Interviewer: One leucine on a strand of our target, a single-stranded DNA-binding protein from Bacteroidota, meets all three CDR loops of the starting nanobody.

The target is: MRGMNRVMLVGNLGKDPEVKILGDGISVARIQLATTEVFRDKDGTAKADTQWHTVIFWRGLAELAGKYLRKGSLVYVEGKMRYRKYEDKEGVMRYVAEVMANHLLMLDKRMSESKVDDSVEELLPF

The nanobody starts as: QVQLVESGGGLVQPGGSLRLSCAASRSITSRTLVGWYRQAPGKERESVASHFLEDFIRYADSVKGRFTISRDNAKNTVYLQMNSLKPEDTAVYYCTTEELNVVPASWGQGTQVTVSS

Backbone model:
């Protein structure tokens, strides 16, 4: 028996991606992604519920995220939830939930850089 | 890479309507970002409309309320209904698709829309 672990998010980055290149040359990127749901309260007033998600990209997707994503970028990400713990520098155990992404789509990309030729295609991971 | 063929352009009077179609050579799904761009002579290409999943539809401010993007994934076809056309809508219209993890988007050859009295 196999389970299912799938997360799909559309939202905006709260800040620029954090990108690191590990000792073996592998890139990793982390973003903070806000998803906002709009609803009406009991008085009929429009309200917003914003949730924050930590999303992790590896290798080619990390490079893509680092090159093209910025604070405010609107993206679709798909991946799976991972829960982990670590001890911070004060010895406190921390528990985090992260989306390990394997799909990324940029939803606010513009065509104004079409004359920049195809340098982007040379940077694609596949 | 998917091939895209636009059709439905032409000459129309101000206030008229046109429906653009875009046939894709491969399957498109709800997770395919589809869109329409346009380029008037001497201007940069601009996004006109985009559609992703069921609920994420965006329009340029200049066309809101007049243009409607839609798609039929079973027919691999994207549409742009253009109503209340104005002379400033005159441009070559391009269909686009973008798949997950793939950059850049795929583009059609374009179809001319001319709005003149």
């Amino acid at each position: 028996m196999r389970g299912m672990n799938r997360v799909m998010l559309v939202g905006n980055l709260g800040k620029d991606p954090e990108v690191k290149i590990l000792g073996d040359g592998i890139s990793v990127a982390r973003i903070q992604l806000a998803t906002t749901e709009v609803f009406r309260d009991k008085d009929g007033t429009a309200k917003a519920d914003t949730q924050w998600h930590t999303v992790i990209f590896w290798r080619g997707l990390a490079e893509l995220a680092g090159k093209y994503l910025r604070k405010g970028s609107l993206v679709y990400v798909e991946g799976k939830m991972r829960y982990r713990k670590y001890e911070d520098k004060e010895g406190v155990m921390r528990y985090v939930a992260e989306v390990m992404a394997n799909h990324l789509l940029m939803l606010d990309k513009r065509m104004s850089e079409s004359k920049v030729d195809d340098s982007v295609e040379e940077l694609l991971p596949f | 890479q998917v091939q895209l063929v636009e059709s439905g352009g032409g000459l129309v009077q101000p206030g008229g309507s046109l429906r653009l179609s875009c046939a894709a050579s491969r399957s498109i799904t709800s997770r395919t970002l589809v869109g329409w761009y346009r380029q008037a002579p001497g201007k940069e290409r601009e996004s006109v409309a985009s559609h992703f999943l069921e609920d994420f539809i965006r329009y340029a401010d200049s066309v809101k309320g007049r243009f409607t993007i839609s798609r039929d994934n079973a027919k691999n076809t994207v549409y742009l209904q253009m109503n209340s056309l104005k002379p400033e809508d005159t441009a070559v219209y391009y269909c686009t698709t973008e798949e997950l993890n793939v950059v850049p988007a795929s583009w059609g050859q374009g179809t001319q829309v001319t709005v003149s009295s």

Designer: That is the target's Leu105, numbering each chain sequentially rather than by an antibody scheme. All structures and outcomes here are computed predictions, and experiments might show something different.

Interviewer: The first mutant carries R31K, E98L and A105E. The binder's Arg31 forms a salt bridge with target Glu78, its Glu98 touches target Leu105 and pairs with Lys109, and its Ala105 grazes that lysine. Do these substitutions damage the interface?

Designer: No, they are predicted to benefit binding, and this becomes the running best. Lys31 keeps the salt bridge, Leu98 keeps only the Leu105 contact, and Glu105 brushes target Lys109 and Arg110. The pose shifts, bringing binder Val103 against target Met106. An acid may suit that basic loop, but no single substitution can take the credit.

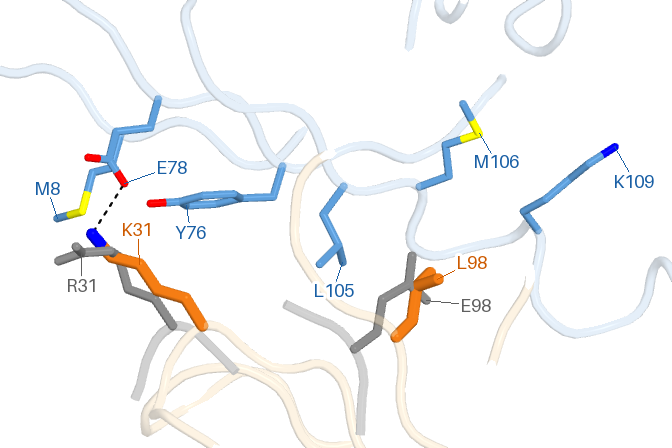
R31K and E98L near target Glu78, Leu105 and Lys109, with old side chains gray, new ones orange and target residues blue. Each close-up shows one of several predicted models, with close polar atoms joined by dashes; the discussion ignores those that don't recur across predictions.

Interviewer: Binder Leu33 and Phe52 both rest on target Leu105 and Leu107, with Phe52 also reaching Tyr76, while binder Gly35 has no lasting contact. Do L33T, G35Q and F52Q tighten or loosen the modelled complex?

Designer: They loosen it greatly, leaving no reliable pose. Polar side chains probably cover those leucines poorly, though crowding at position 35 could contribute.

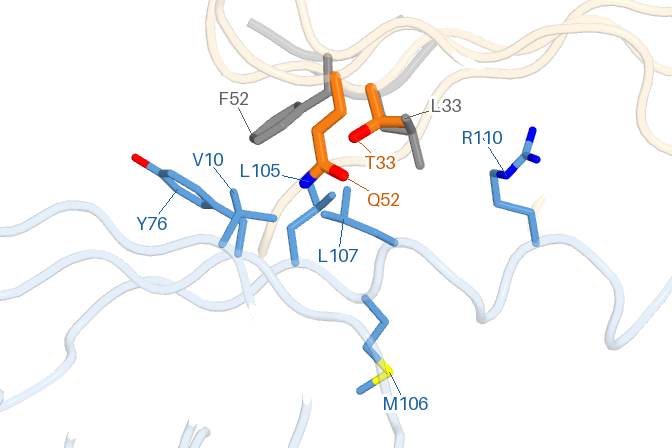
F52Q and L33T laid onto the earlier pose, near target Tyr76, Leu105 and Leu107.

Interviewer: Binder Lys31 pairs with target Glu78, and binder Pro104 has no regular partner. Does K31R with P104G favour binding or disfavour it?

Designer: The prediction disfavours it. In a shifted pose, Arg31 keeps the bridge, and binder Arg31, Gly104 and Asn101 gain hydrogen bonds to target Tyr76, Ser112 and His103, respectively. However, binder Val103 leaves target Met106. That loss, or glycine's flexibility, may outweigh the new bonds.

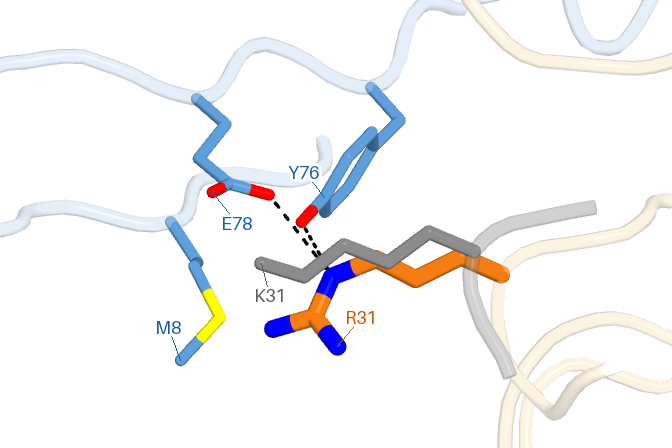
K31R beside target Tyr76 and Glu78.

Interviewer: Imagine the running best with F56L, R58F and E99R. The old residues touch target Val10, Leu74 and, faintly, Leu105, respectively. How would affinity compare?

Designer: Predicted affinity is far lower. The nanobody has no dependable placement, so contacts cannot tell us which substitution is responsible.

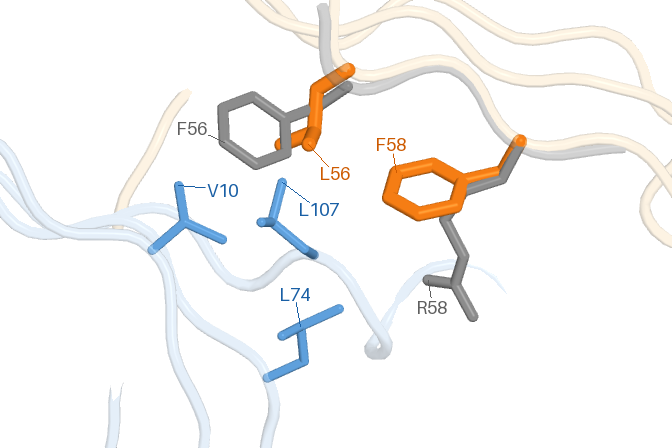
R58F and F56L laid onto the earlier pose, near target Val10, Leu74 and Leu107.

Interviewer: Is L33F with D55F harmful or helpful? Binder Leu33 lies against target Leu105 and Leu107, while binder Asp55 holds nothing steadily.

Designer: Very harmful in the model, with no convincing pose. A rigid ring may fit poorly at 33 in this setting, but neither change appears alone.

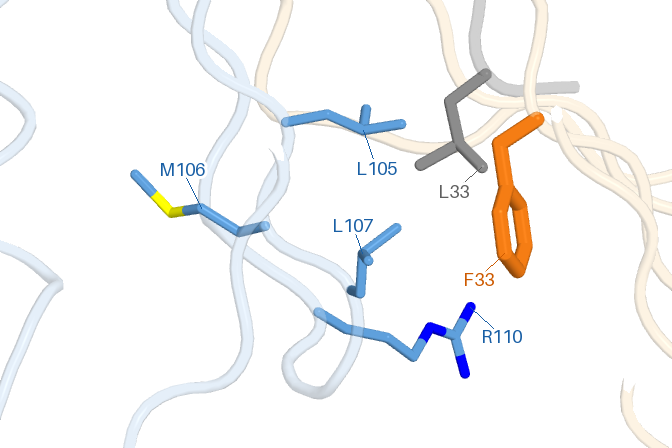
L33F beside target Leu105, Leu107 and Arg110.

Interviewer: Do G35F, F56H and L100R damage the interface? The binder's Gly35 has no stable partner, its Phe56 touches target Val10, and its Leu100 nestles among target Tyr76, His103 and Leu105.

Designer: Yes, predicted binding suffers badly, and no trustworthy pose emerges. Putting a charge into Leu100's largely nonpolar seat is one plausible cause.

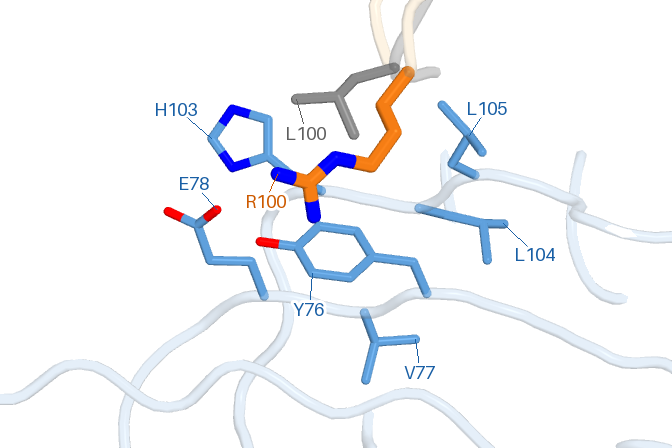
L100R laid onto the earlier pose, among target Tyr76, His103 and Leu105.

Interviewer: Does L33F with R58P tighten or loosen the complex? Binder Leu33 covers target Leu105 and Leu107, and binder Arg58 leans on target Leu74.

Designer: It loosens the modelled complex sharply, leaving the pose uncertain. Both mutants containing L33F fare poorly, which casts suspicion on it without isolating it.

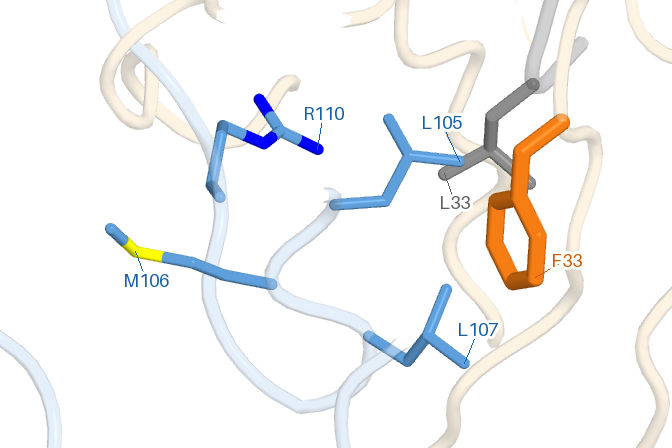
L33F with target Leu105, Met106 and Leu107.

Interviewer: Binder Ser50 has no consistent contact, and binder Glu105 only skims target Lys109 and Arg110. Do S50Y and E105L favour binding?

Designer: They strongly disfavour it in the prediction, and no clear pose remains. Such sparse contacts explain little, though lost charge attraction or tyrosine's bulk could matter.

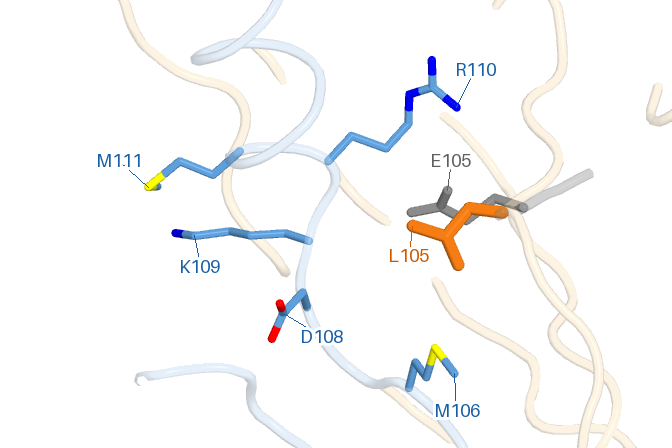
E105L near target Lys109, Arg110 and Met111.

Interviewer: Suppose only K31R and E105G change, replacing the lysine paired with target Glu78 and the glutamate beside the basic loop. How does affinity compare?

Designer: It is expected to be much lower, with no settled pose. The earlier mutant with K31R retains a pose, so suspicion falls more on losing the glutamate.

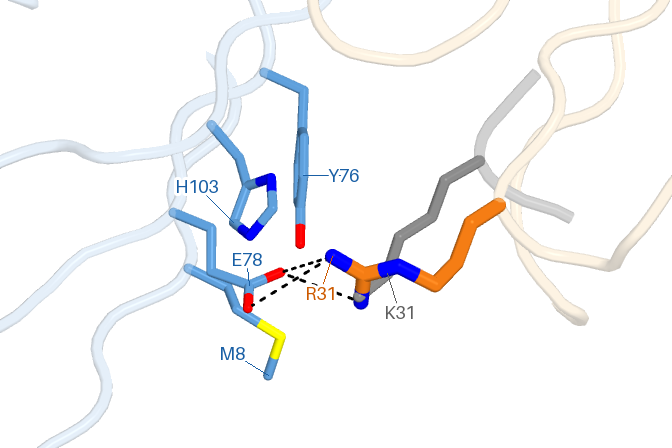
K31R near target Tyr76, Glu78 and His103.

Interviewer: Is S50Y with E105Y helpful or harmful? Again, the serine has no steady partner and the glutamate grazes target Lys109 and Arg110.

Designer: Severely harmful, the model suggests, and it cannot place the nanobody reliably. Tyrosine also removes the charge at 105, but S50Y remains a possible culprit.

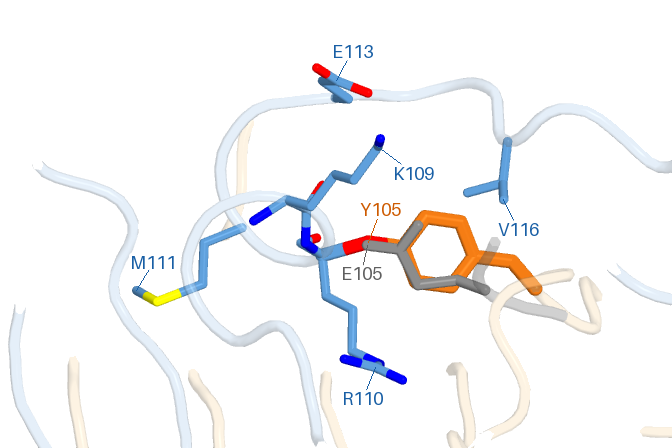
E105Y near target Lys109, Arg110 and Glu113.

Interviewer: Take K31R, L33M and E105T, where the old residues meet the target's Glu78, its Leu105 and Leu107, and the edge of its basic loop, respectively. Does the interface suffer?

Designer: Yes, computed binding falls steeply, without a credible pose. Every mutant replacing binder Glu105 fares badly, hinting that its charge matters, although each carries other changes.

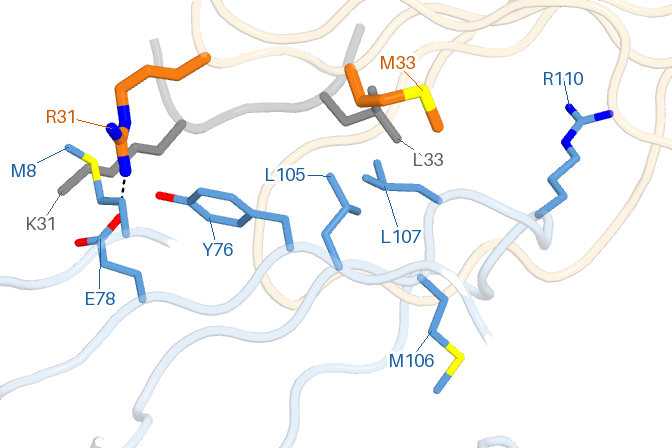
L33M and K31R near target Glu78, Leu105 and Leu107.

Interviewer: Binder Leu33 and Leu98 both touch target Leu105, and Leu33 also meets Leu107. Do L33Y and L98R tighten or loosen the complex?

Designer: They tighten the modelled complex, giving a new running best. Both preserve those contacts, and Arg98 adds hydrogen bonds to the backbone of target Met106 and Asp108. As the pose shifts, binder Glu105 forms a salt bridge with target Arg110, while binder Phe52 leaves target Leu105. The new bonds may outweigh repulsion between Arg98 and the nearby Arg110. Evidently a ring can fit at 33, at least in this company.

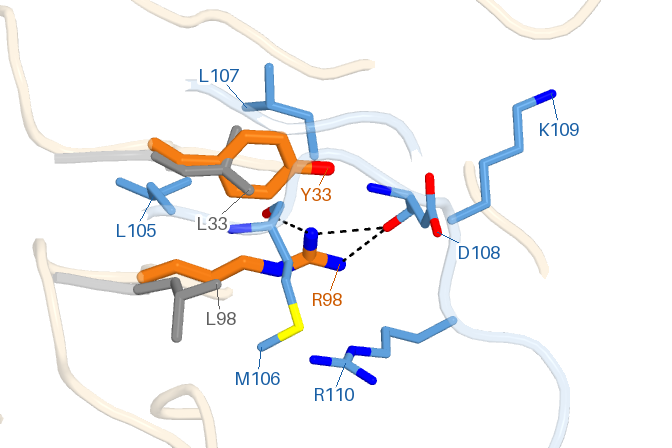
L98R and L33Y along the target stretch from Leu105 to Arg110.

Interviewer: Binder Arg58 now hydrogen-bonds to the backbone of target Leu107, and binder Asp55 still lacks a regular partner. Do D55F and R58P favour binding or disfavour it?

Designer: They favour predicted binding, and both join the running best. The pose moves, Phe55 takes over target Val10 from binder Phe56, and Pro58 makes no lasting contact. Nonpolar packing may repay the lost hydrogen bond. Each substitution fares badly alongside L33F earlier, so context seems to matter.

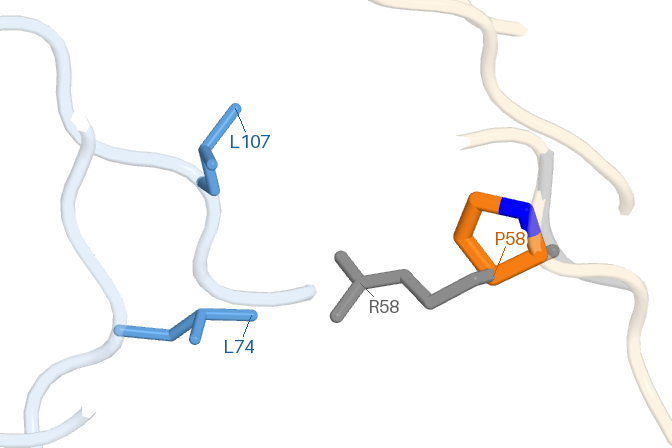
R58P near target Leu74 and Leu107.

Interviewer: Picture that design with Y33I and R98L. The tyrosine covers target Leu105 and Leu107, while the arginine touches Leu105 and Arg110 and bonds to the target backbone. What happens to affinity?

Designer: It is predicted to drop a long way, with the pose unresolved. Leucine cannot make arginine's side-chain hydrogen bonds, yet Leu98 serves in an earlier running best, so isoleucine or the changed surroundings probably contribute.

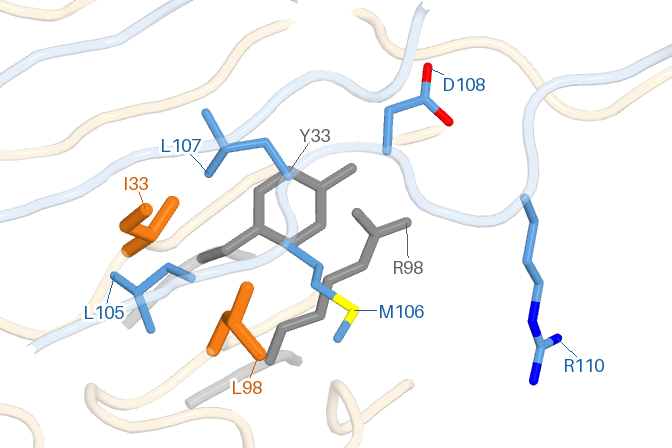
R98L and Y33I near target Leu105, Met106, Leu107 and Asp108.

Interviewer: Are Y33F and L100N harmful or helpful? Binder Tyr33 sits on target Leu105 and Leu107, and binder Leu100 on target Tyr76, His103 and Leu105.

Designer: Very harmful in the prediction, with no reliable arrangement. Asparagine probably replaces leucine's packing poorly, though losing the tyrosine hydroxyl may also count.

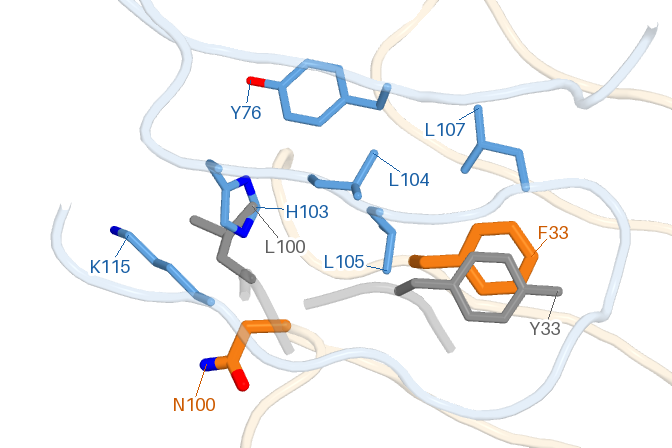
L100N and Y33F near target Tyr76, His103, Leu105 and Leu107.

Interviewer: Which design is best overall?

Designer: The one carrying R31K, L33Y, D55F, R58P, E98R and A105E. It is predicted to bind far better than the start, with moderate confidence in its interface.

Its sequence is: QVQLVESGGGLVQPGGSLRLSCAASRSITSKTYVGWYRQAPGKERESVASHFLEFFIPYADSVKGRFTISRDNAKNTVYLQMNSLKPEDTAVYYCTTRELNVVPESWGQGTQVTVSS

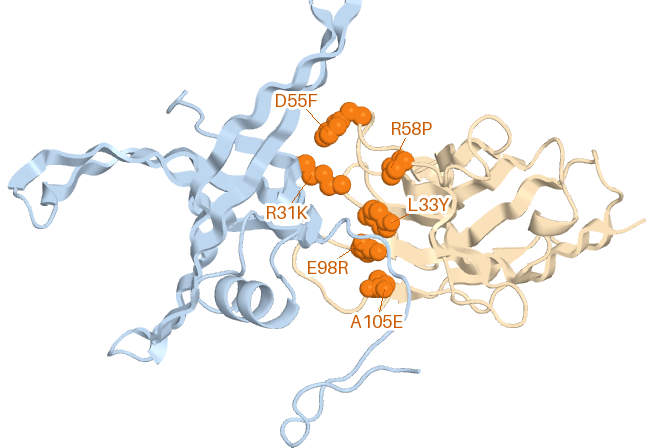
The whole final complex, with the target pale blue, the binder pale orange and side chains that differ from the start as orange spheres.

Interviewer: So what does this target want from a binder?

Designer: The predictions favour nonpolar cover for its strands and adjoining loop. The binder's Tyr33, Phe52 and Leu100 surround target Leu105, its Phe55 covers Val10, and its Phe56 meets Leu74 and Leu107. In CDR3, Asn101 bonds to the backbone of target Asn102 and Leu104, while Val103 rests on target Leu64, Tyr68 and Met106.

Around that core, they favour binder Lys31 facing target Glu78, binder Arg98 bonding to the loop backbone, and an acid at binder position 105 facing target Arg110. They disfavour combinations that put polar residues at binder positions 52 or 100, add bulk at 35 or 50, place phenylalanine at 33, or remove that acid. Because the substitutions all come in groups, each individual preference remains an inference.